# Designing a minibinder for N-alpha-acetyltransferase 40

The target is N-alpha-acetyltransferase 40 from Schizosaccharomyces.

Target sequence: MTDKTKQKWNISDEAYLEKNGLTMEFFSLMENNALKECFALVKENMQCLYENSVLRWDEGEKWREMSMDTLRYVCLYSTERHELVGFMSFEETVEADLPCLYLYELQITMKMRRKGCGSWLMKQLLRIAERRQIPYVFLTVFGKNEQALKFYRQFHFSPHATSPQSKMFRSGKVVHPDYYILYTRV

Starting binder sequence: MVRLSGEARITLAEYRRLAEAQGVELEHHREALRDLVRDAYEQGLAYNTFRNERGELAMEVWPRQ

Predicted starting complex, target first:
Amino acid sequence: MTDKTKQKWNISDEAYLEKNGLTMEFFSLMENNALKECFALVKENMQCLYENSVLRWDEGEKWREMSMDTLRYVCLYSTERHELVGFMSFEETVEADLPCLYLYELQITMKMRRKGCGSWLMKQLLRIAERRQIPYVFLTVFGKNEQALKFYRQFHFSPHATSPQSKMFRSGKVVHPDYYILYTRV
Amino acid sequence: MVRLSGEARITLAEYRRLAEAQGVELEHHREALRDLVRDAYEQGLAYNTFRNERGELAMEVWPRQ
């Protein structure tokens, strides 16, 4: 019989979508038109963070990453207008010998922020990991993205040993990483 | 795994050349940076990334703890 905790999560999932007038679509292999919408949202939300980091913003590189056939997408649309309001993308992989889901993107439109949309997506990611018996979730986050850092902390993400580290020089100078690699146990 | 010096600075271009010289095949669907991070981690190295004077993406590695 199904675990009572898993049944409880399943029961609540559709209620959030119905309450907020949202439709969810899952893509095992991303479609080009949906990918264009997701890419535009990433650019809108993230371009400045990339430009102010060691990584820089490169549209070609971001598009290639987002087009990888190992990525799975969960997209949320307004039911009324069928407009993208948020999405996540993730890959089942192995990091530091740990089986994991790697969260590549979790993006919400400005209109839908602070309505629990990001938390709902994260809960679905954790539920997918649990159902597939995958013990970890990993992600990368810019150090200057204070809102994202606060968000991931509430889901018990913490730095993994593969995260870049600060270096203190003999002069007393400290150079901090532009980004961190975080993980949580499912 | 590409063998790295225990304390060094390496650009992604240099890393790719090291991989070729050592006969190591890099994962083609990931950025070479991720392969380099994995190699540093497996060899007990801490790291941080930077852009050098020519604007090239590079990594500085040193012994972890």
């Amino acid at each position: 019989m199904t675990d009572k905790t898993k049944q409880k999560w399943n029961i609540s999932d559709e209620a959030y979508l119905e309450k907020n007038g949202l439709t969810m679509e899952f893509f095992s292999l991303m479609e080009n038109n949906a990918l264009k919408e997701c890419f535009a949202l990433v650019k809108e939300n993230m371009q400045c963070l990339y430009e102010n980091s060691v990584l820089r913003w490169d549209e070609g590189e971001k598009w290639r990453e987002m087009s990888m056939d190992t990525l799975r997408y969960v997209c949320l649309y307004s039911t009324e207008r069928h407009e993208l309001v948020g999405f996540m993308s993730f890959e089942e992989t192995v990091e530091a010998d740990l089986p994991c889901l790697y969260l590549y993107e979790l993006q919400i439109t400005m209109k839908m922020r602070r309505k629990g949309c990001g938390s709902w997506l994260m809960k679905q990611l954790l539920r997918i990991a649990e159902r597939r018996q995958i013990p970890y979730v990993f992600l990368t986050v810019f150090g200057k993205n204070e809102q994202a850092l606060k968000f991931y902390r509430q889901f018990h993400f913490s730095p993994h040993a593969t995260s870049p580290q600060s270096k203190m020089f003999r002069s007393g100078k400290v150079v901090h990483p532009d980004y961190y690699i975080l993980y949580t146990r499912v | 795994m590409v063998r790295l010096s225990g304390e060094a600075r390496i650009t992604l271009a240099e890393y790719r050349r090291l991989a070729e010289a050592q006969g190591v095949e890099l994962e083609h669907h990931r950025e070479a940076l991720r392969d380099l991070v994995r190699d540093a981690y497996e060899q007990g190295l801490a790291y941080n990334t930077f852009r050098n004077e020519r604007g090239e993406l590079a990594m500085e590695v040193w012994p972890r703890q």

All structures and all gains or losses in binding described here come from computation, and none has been checked by experiment.

## Helix 2 and strand 2

Step 1 makes the substitution R30L in helix 2 of the binder, and it is predicted to be deleterious. The arginine forms a hydrogen bond with target T93 and a salt bridge with target E95, whereas leucine only grazes the target's E61 and E65. A short hydrocarbon side chain seems a poor replacement for a long, positive one among so many glutamates. The starting design remains the template, the best design so far, on which each step is built and against which it is judged.

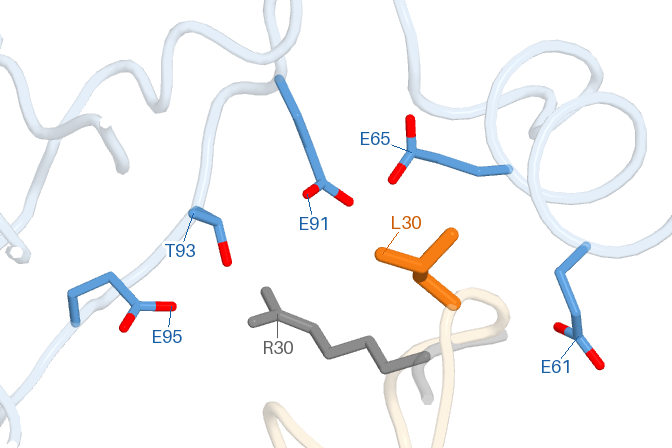
R30L near target E61, E65, E91, T93 and E95, with the old side chain in gray, the new one in orange and the target's residues in blue. In every panel, a dashed line is a polar contact in that particular model; a bond that most other predictions lack is treated as absent in the text.

Step 2 introduces A46F in strand 2, and predicted affinity is much lower. The alanine makes only slight contact with target Q165. With phenylalanine, no reliable model of the complex emerges, so there are no new contacts to read. There may be too little room for a ring here, or the ring may disturb the binder's fold. A46 stays.

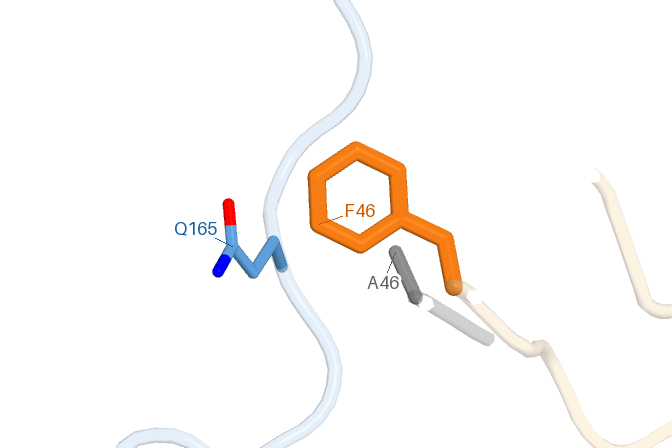
The A46F site beside target Q165.

## The start of helix 2 and the loop before it

In step 3, H29Q at the start of helix 2 is expected to enhance affinity. The histidine lies at the edge of contact with target M68 and E91, while glutamine packs against target E61 and forms a backbone hydrogen bond to it. Binder R30 also gains a salt bridge with target E65 and packs against both E65 and Y104. The benefit may therefore come from a new seating of this end of the helix as much as from glutamine itself. This design becomes the template.

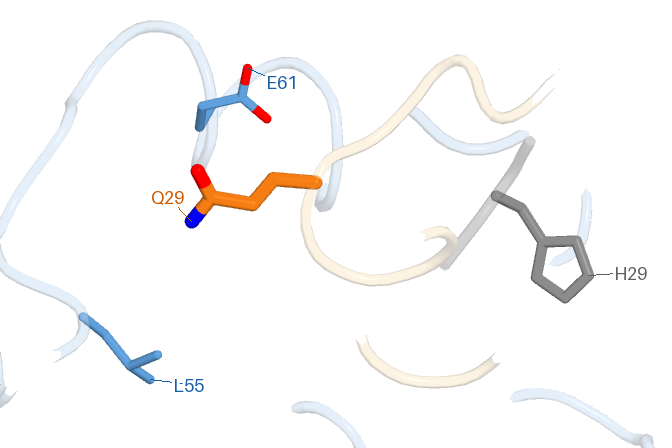
H29Q near target L55 and E61, with the old binder laid onto the new pose.

Step 4 makes H28N in the adjoining loop, and the binder is far more likely to bind, by the model. Histidine packs against target R64 and M68, and the smaller asparagine against target R64 and E65. Elsewhere, binder R16 gains a salt bridge with target E61, and binder E31 now packs on target M68 and hydrogen bonds to Y104. Binder E42 also stops sitting close to the like charge of target D97.

A plausible reading is that the compact side chain lets the surrounding residues settle against the target. H28N joins H29Q in the template.

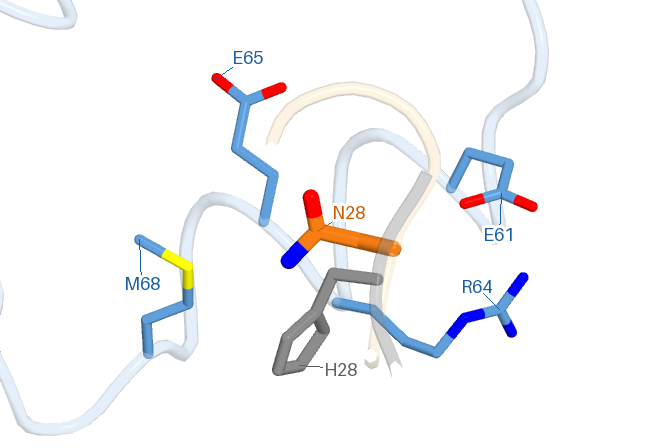
H28N among target E61, R64, E65 and M68.

Step 5, E31Q in helix 2, is predicted to be neutral. The glutamate packs on target M68 and hydrogen bonds to Y104, but lies near the negative charge of target E91. Glutamine keeps the packing and removes that repulsion, at the cost of the hydrogen bond. Further away, binder N48 gains a hydrogen bond to the backbone of target V175, and binder E42 is again close to target D97. These gains and losses may roughly cancel, and the template keeps E31.

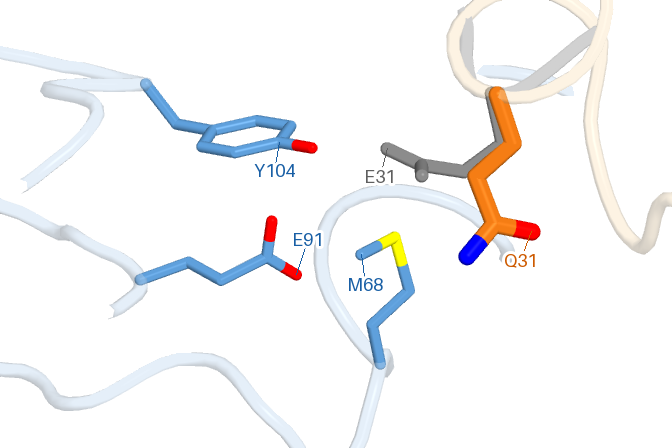
E31Q with target M68, E91 and Y104.

## Loops, helices and the face of strand 2

Step 6 combines L4F and E27S, both in loops, with V37M in helix 2, and predicted affinity is higher. Position 4 has no persistent contact with the target as either residue. At position 27, a glutamate that just brushes target R64 gives way to a serine with a backbone hydrogen bond to it. At position 37, valine packs on target T162, while the longer methionine reaches target P164, Y179 and I181, a largely nonpolar patch that suits its flexible, hydrophobic side chain.

Binder T49 gains a hydrogen bond to target Y179, although binder R16 comes near the like charge of target R64. Packing is also lost from binder L33, Y41 and Y47 to target Y179, H160 and S163, respectively. Because the substitutions arrive together, none can be given the credit alone. All three enter the template.

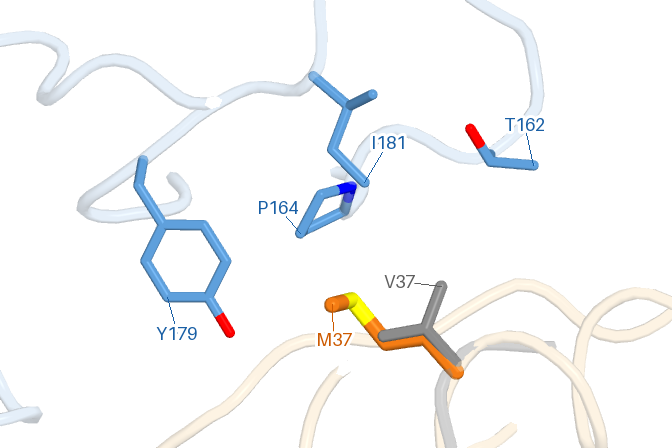
V37M with target T162, P164, Y179 and I181.

Step 7 brings together R16M in helix 1, Y41L in helix 2 and R51D in strand 2, a set expected to reduce affinity sharply. In the template, R16 forms a salt bridge with target E61, and Y41 packs on target A96, A161 and T162. Binder R51 hydrogen bonds to the backbone of target V54 and L55 and packs on V54 and R56.

The variant yields no dependable bound structure. Aspartate might look like a good partner for target R56, but it is short and cannot donate hydrogen bonds to backbone carbonyls as arginine can. Losing the R16 charge or the Y41 ring could matter just as much, so the cause cannot be assigned. The template is unchanged.

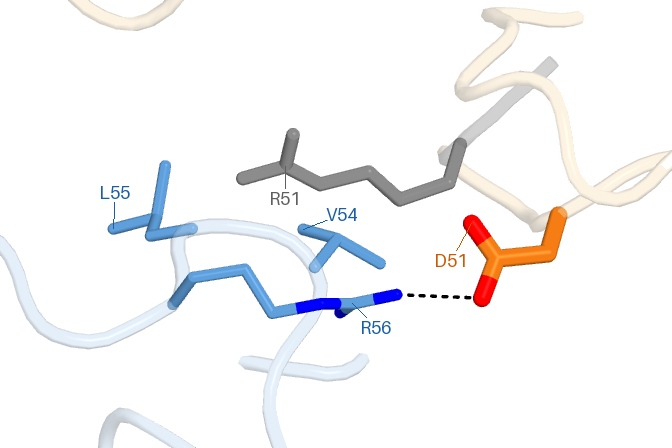
The R51D site beside target V54, L55 and R56.

With F50Y in strand 2, step 8 leaves predicted affinity about where it was. Either ring makes only glancing contact with target V54, and the added hydroxyl finds no partner on the target. This position appears to contribute little to the interface, and F50 is retained.

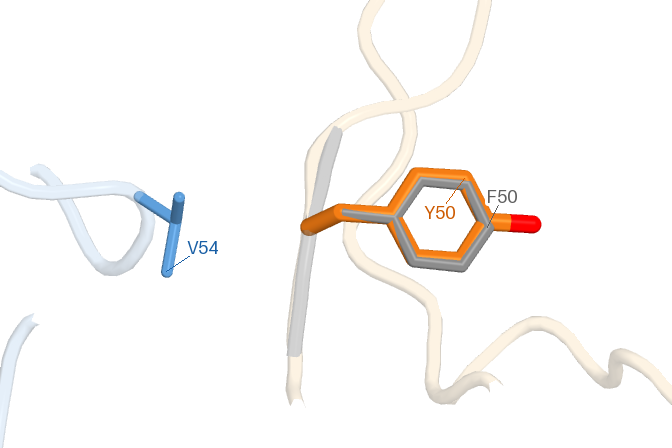
F50Y near target V54.

Step 9 makes T49V on the same strand and is predicted to be neutral. Threonine packs on target Y179 and hydrogen bonds to it. Valine has a similar shape but no hydroxyl, and it packs on target V54 instead, while binder M37 loses contact with target I181. The new hydrophobic contact may offset the losses, which suggests that the hydrogen bond is dispensable. The template keeps T49.

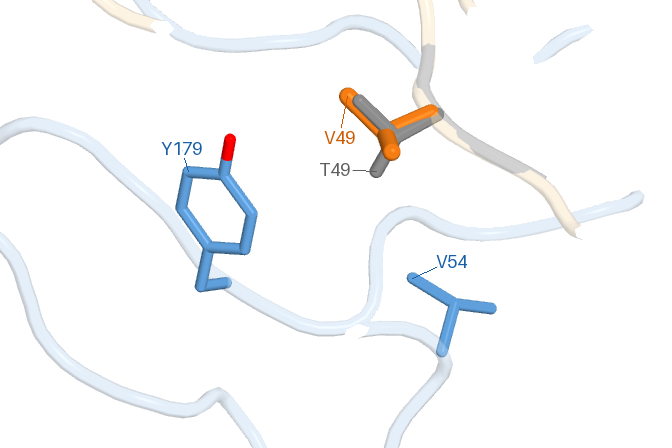
T49V with target V54 and Y179.

## Charged positions in helix 2 and around strand 3

In step 10, R34W in helix 2 makes the binder much less likely to bind, by the model. The arginine forms salt bridges with target E91 and E95, packs on Y102 and hydrogen bonds to Y104. Tryptophan still hydrogen bonds to E95 and packs on target Y102, T140 and I181, but it has no charge to offer the glutamates.

Its neighbors change too: binder R30 loses its hydrogen bond to the backbone of target Y104, and binder E31 no longer packs on target M68. Extra packing apparently cannot make up for the lost charge pairing and this local disturbance. R34 stays.

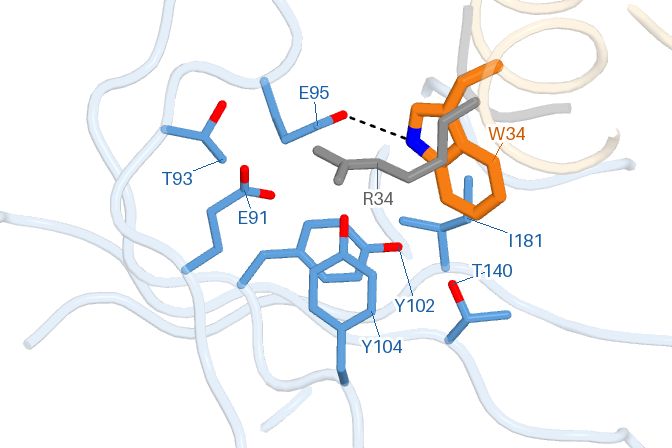
R34W among target E91, T93, E95, Y102, Y104, T140 and I181.

Step 11 makes R64N in the binder's C-terminal loop, with essentially no change in predicted affinity. The arginine only skims target A161, and asparagine likewise skims target Q165. Such a peripheral position probably has little to gain or lose, and the template is left as it is.

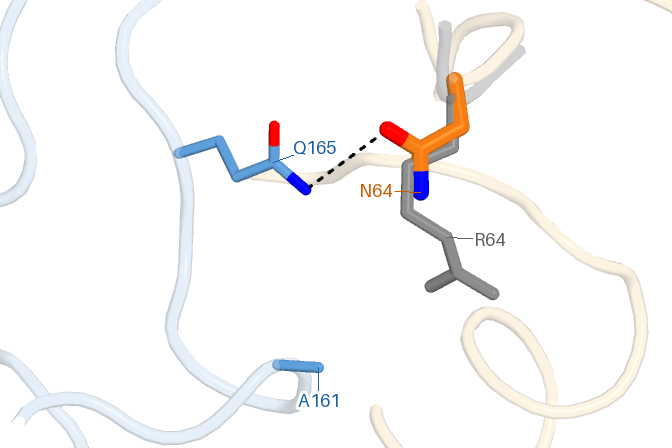
Binder R64N near target A161 and Q165.

Step 12, E60S in strand 3, is also predicted to be neutral. Glutamate packs against target K167 and forms a salt bridge with it, while serine hardly reaches the lysine. The contacts alone do not explain why this costs nothing, although salt bridges exposed to water often add little. E60 remains in the template.

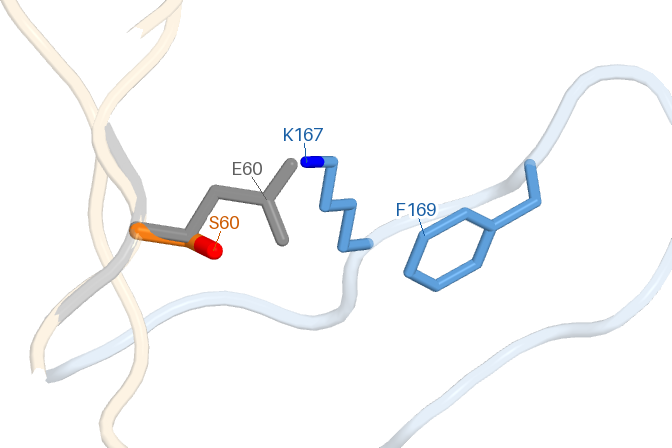
E60S near target K167 and F169.

## The target-facing side of helix 2

Step 13 makes E31F, which is expected to reduce affinity. Phenylalanine holds no lasting contact with the target, giving up both the packing on target M68 and the hydrogen bond to Y104. Relief from the charge of target E91 and a new contact between binder T49 and target V54 do not appear to compensate. Glutamine, which keeps the M68 contact, is tolerated in step 5, so that packing may matter more than the charge or the hydrogen bond. The template keeps E31.

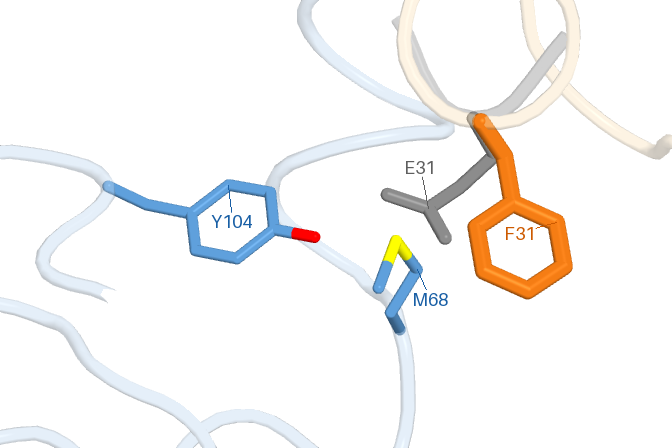
E31F with target M68 and Y104.

For M37N in step 14, predicted affinity is lower. Asparagine leaves the patch formed by target P164, Y179 and I181, and instead packs on target T162 and hydrogen bonds to its backbone. Binder T49 also loses its hydrogen bond to target Y179. This single substitution supports the inference that hydrophobic reach is worth more here than a nearby polar contact. M37 is retained.

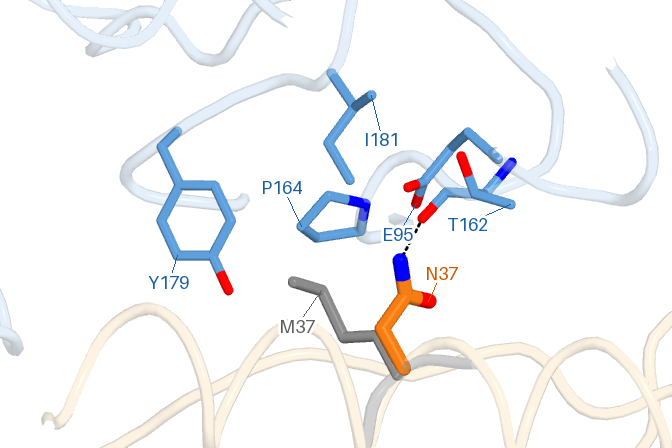
M37N with target E95, T162, P164, Y179 and I181.

Step 15 combines Q29N, R30I and M37F, all in helix 2, and is predicted to be deleterious. N29 preserves the packing and backbone hydrogen bond with target E61, and F37 packs on the same target residues as methionine. Isoleucine at position 30 still packs on target E65 and avoids the like charge of target K62, but it loses the salt bridge to E65 and the contacts with target Y104. Binder E31 loses its hydrogen bond to Y104 as well.

R30I is the likeliest cause, in keeping with R30L in step 1, but this step does not isolate it. None of the three is carried forward.

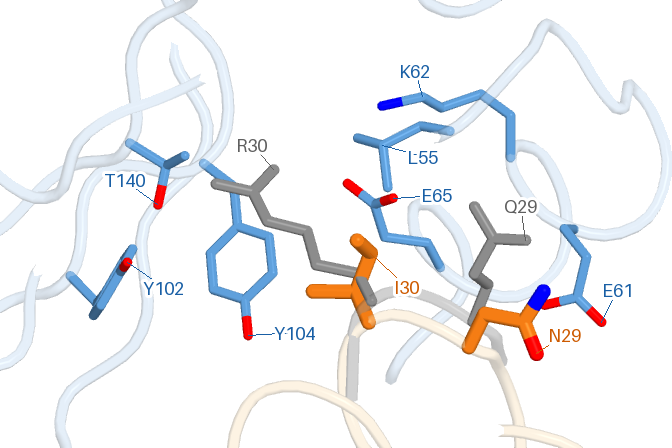
R30I and Q29N among target L55, E61, K62, E65, Y102, Y104 and T140.

## The whole interface

The best design is the template from step 6, carrying L4F, E27S, H28N, H29Q and V37M. Its interface is modelled with confidence, and its predicted affinity is far higher than that of the starting design.

Best binder sequence: MVRFSGEARITLAEYRRLAEAQGVELSNQREALRDLMRDAYEQGLAYNTFRNERGELAMEVWPRQ

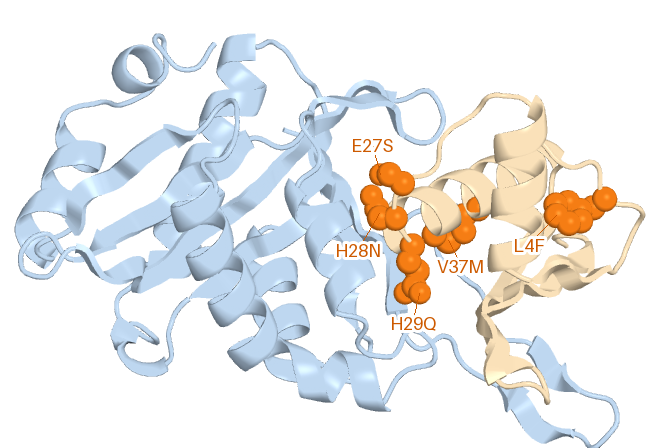
The whole final complex, with the target in pale blue, the binder in pale orange and the side chains that differ from the start as orange spheres.

The predictions favor arginine at binder positions 30 and 34, facing target E65, E91, E95 and Y104. Just before them, asparagine at 28 and glutamine at 29 are preferred to histidine against the target helix bearing E61, R64 and E65. Position 31 accepts glutamate or glutamine lying against target M68, and position 37 favors a long hydrophobic side chain, such as methionine, reaching target P164, Y179 and I181.

Binder R16, Y41 and R51 are best kept, though their individual importance is unresolved. Binder Y47 and W62 line the target loop around Q165, but are untested. Binder positions 49, 50, 60 and 64 tolerate the substitutions tried. The predictions argue against hydrophobic replacements for R30 or R34, a bulky ring at 31 or 46, and a short polar side chain at 37.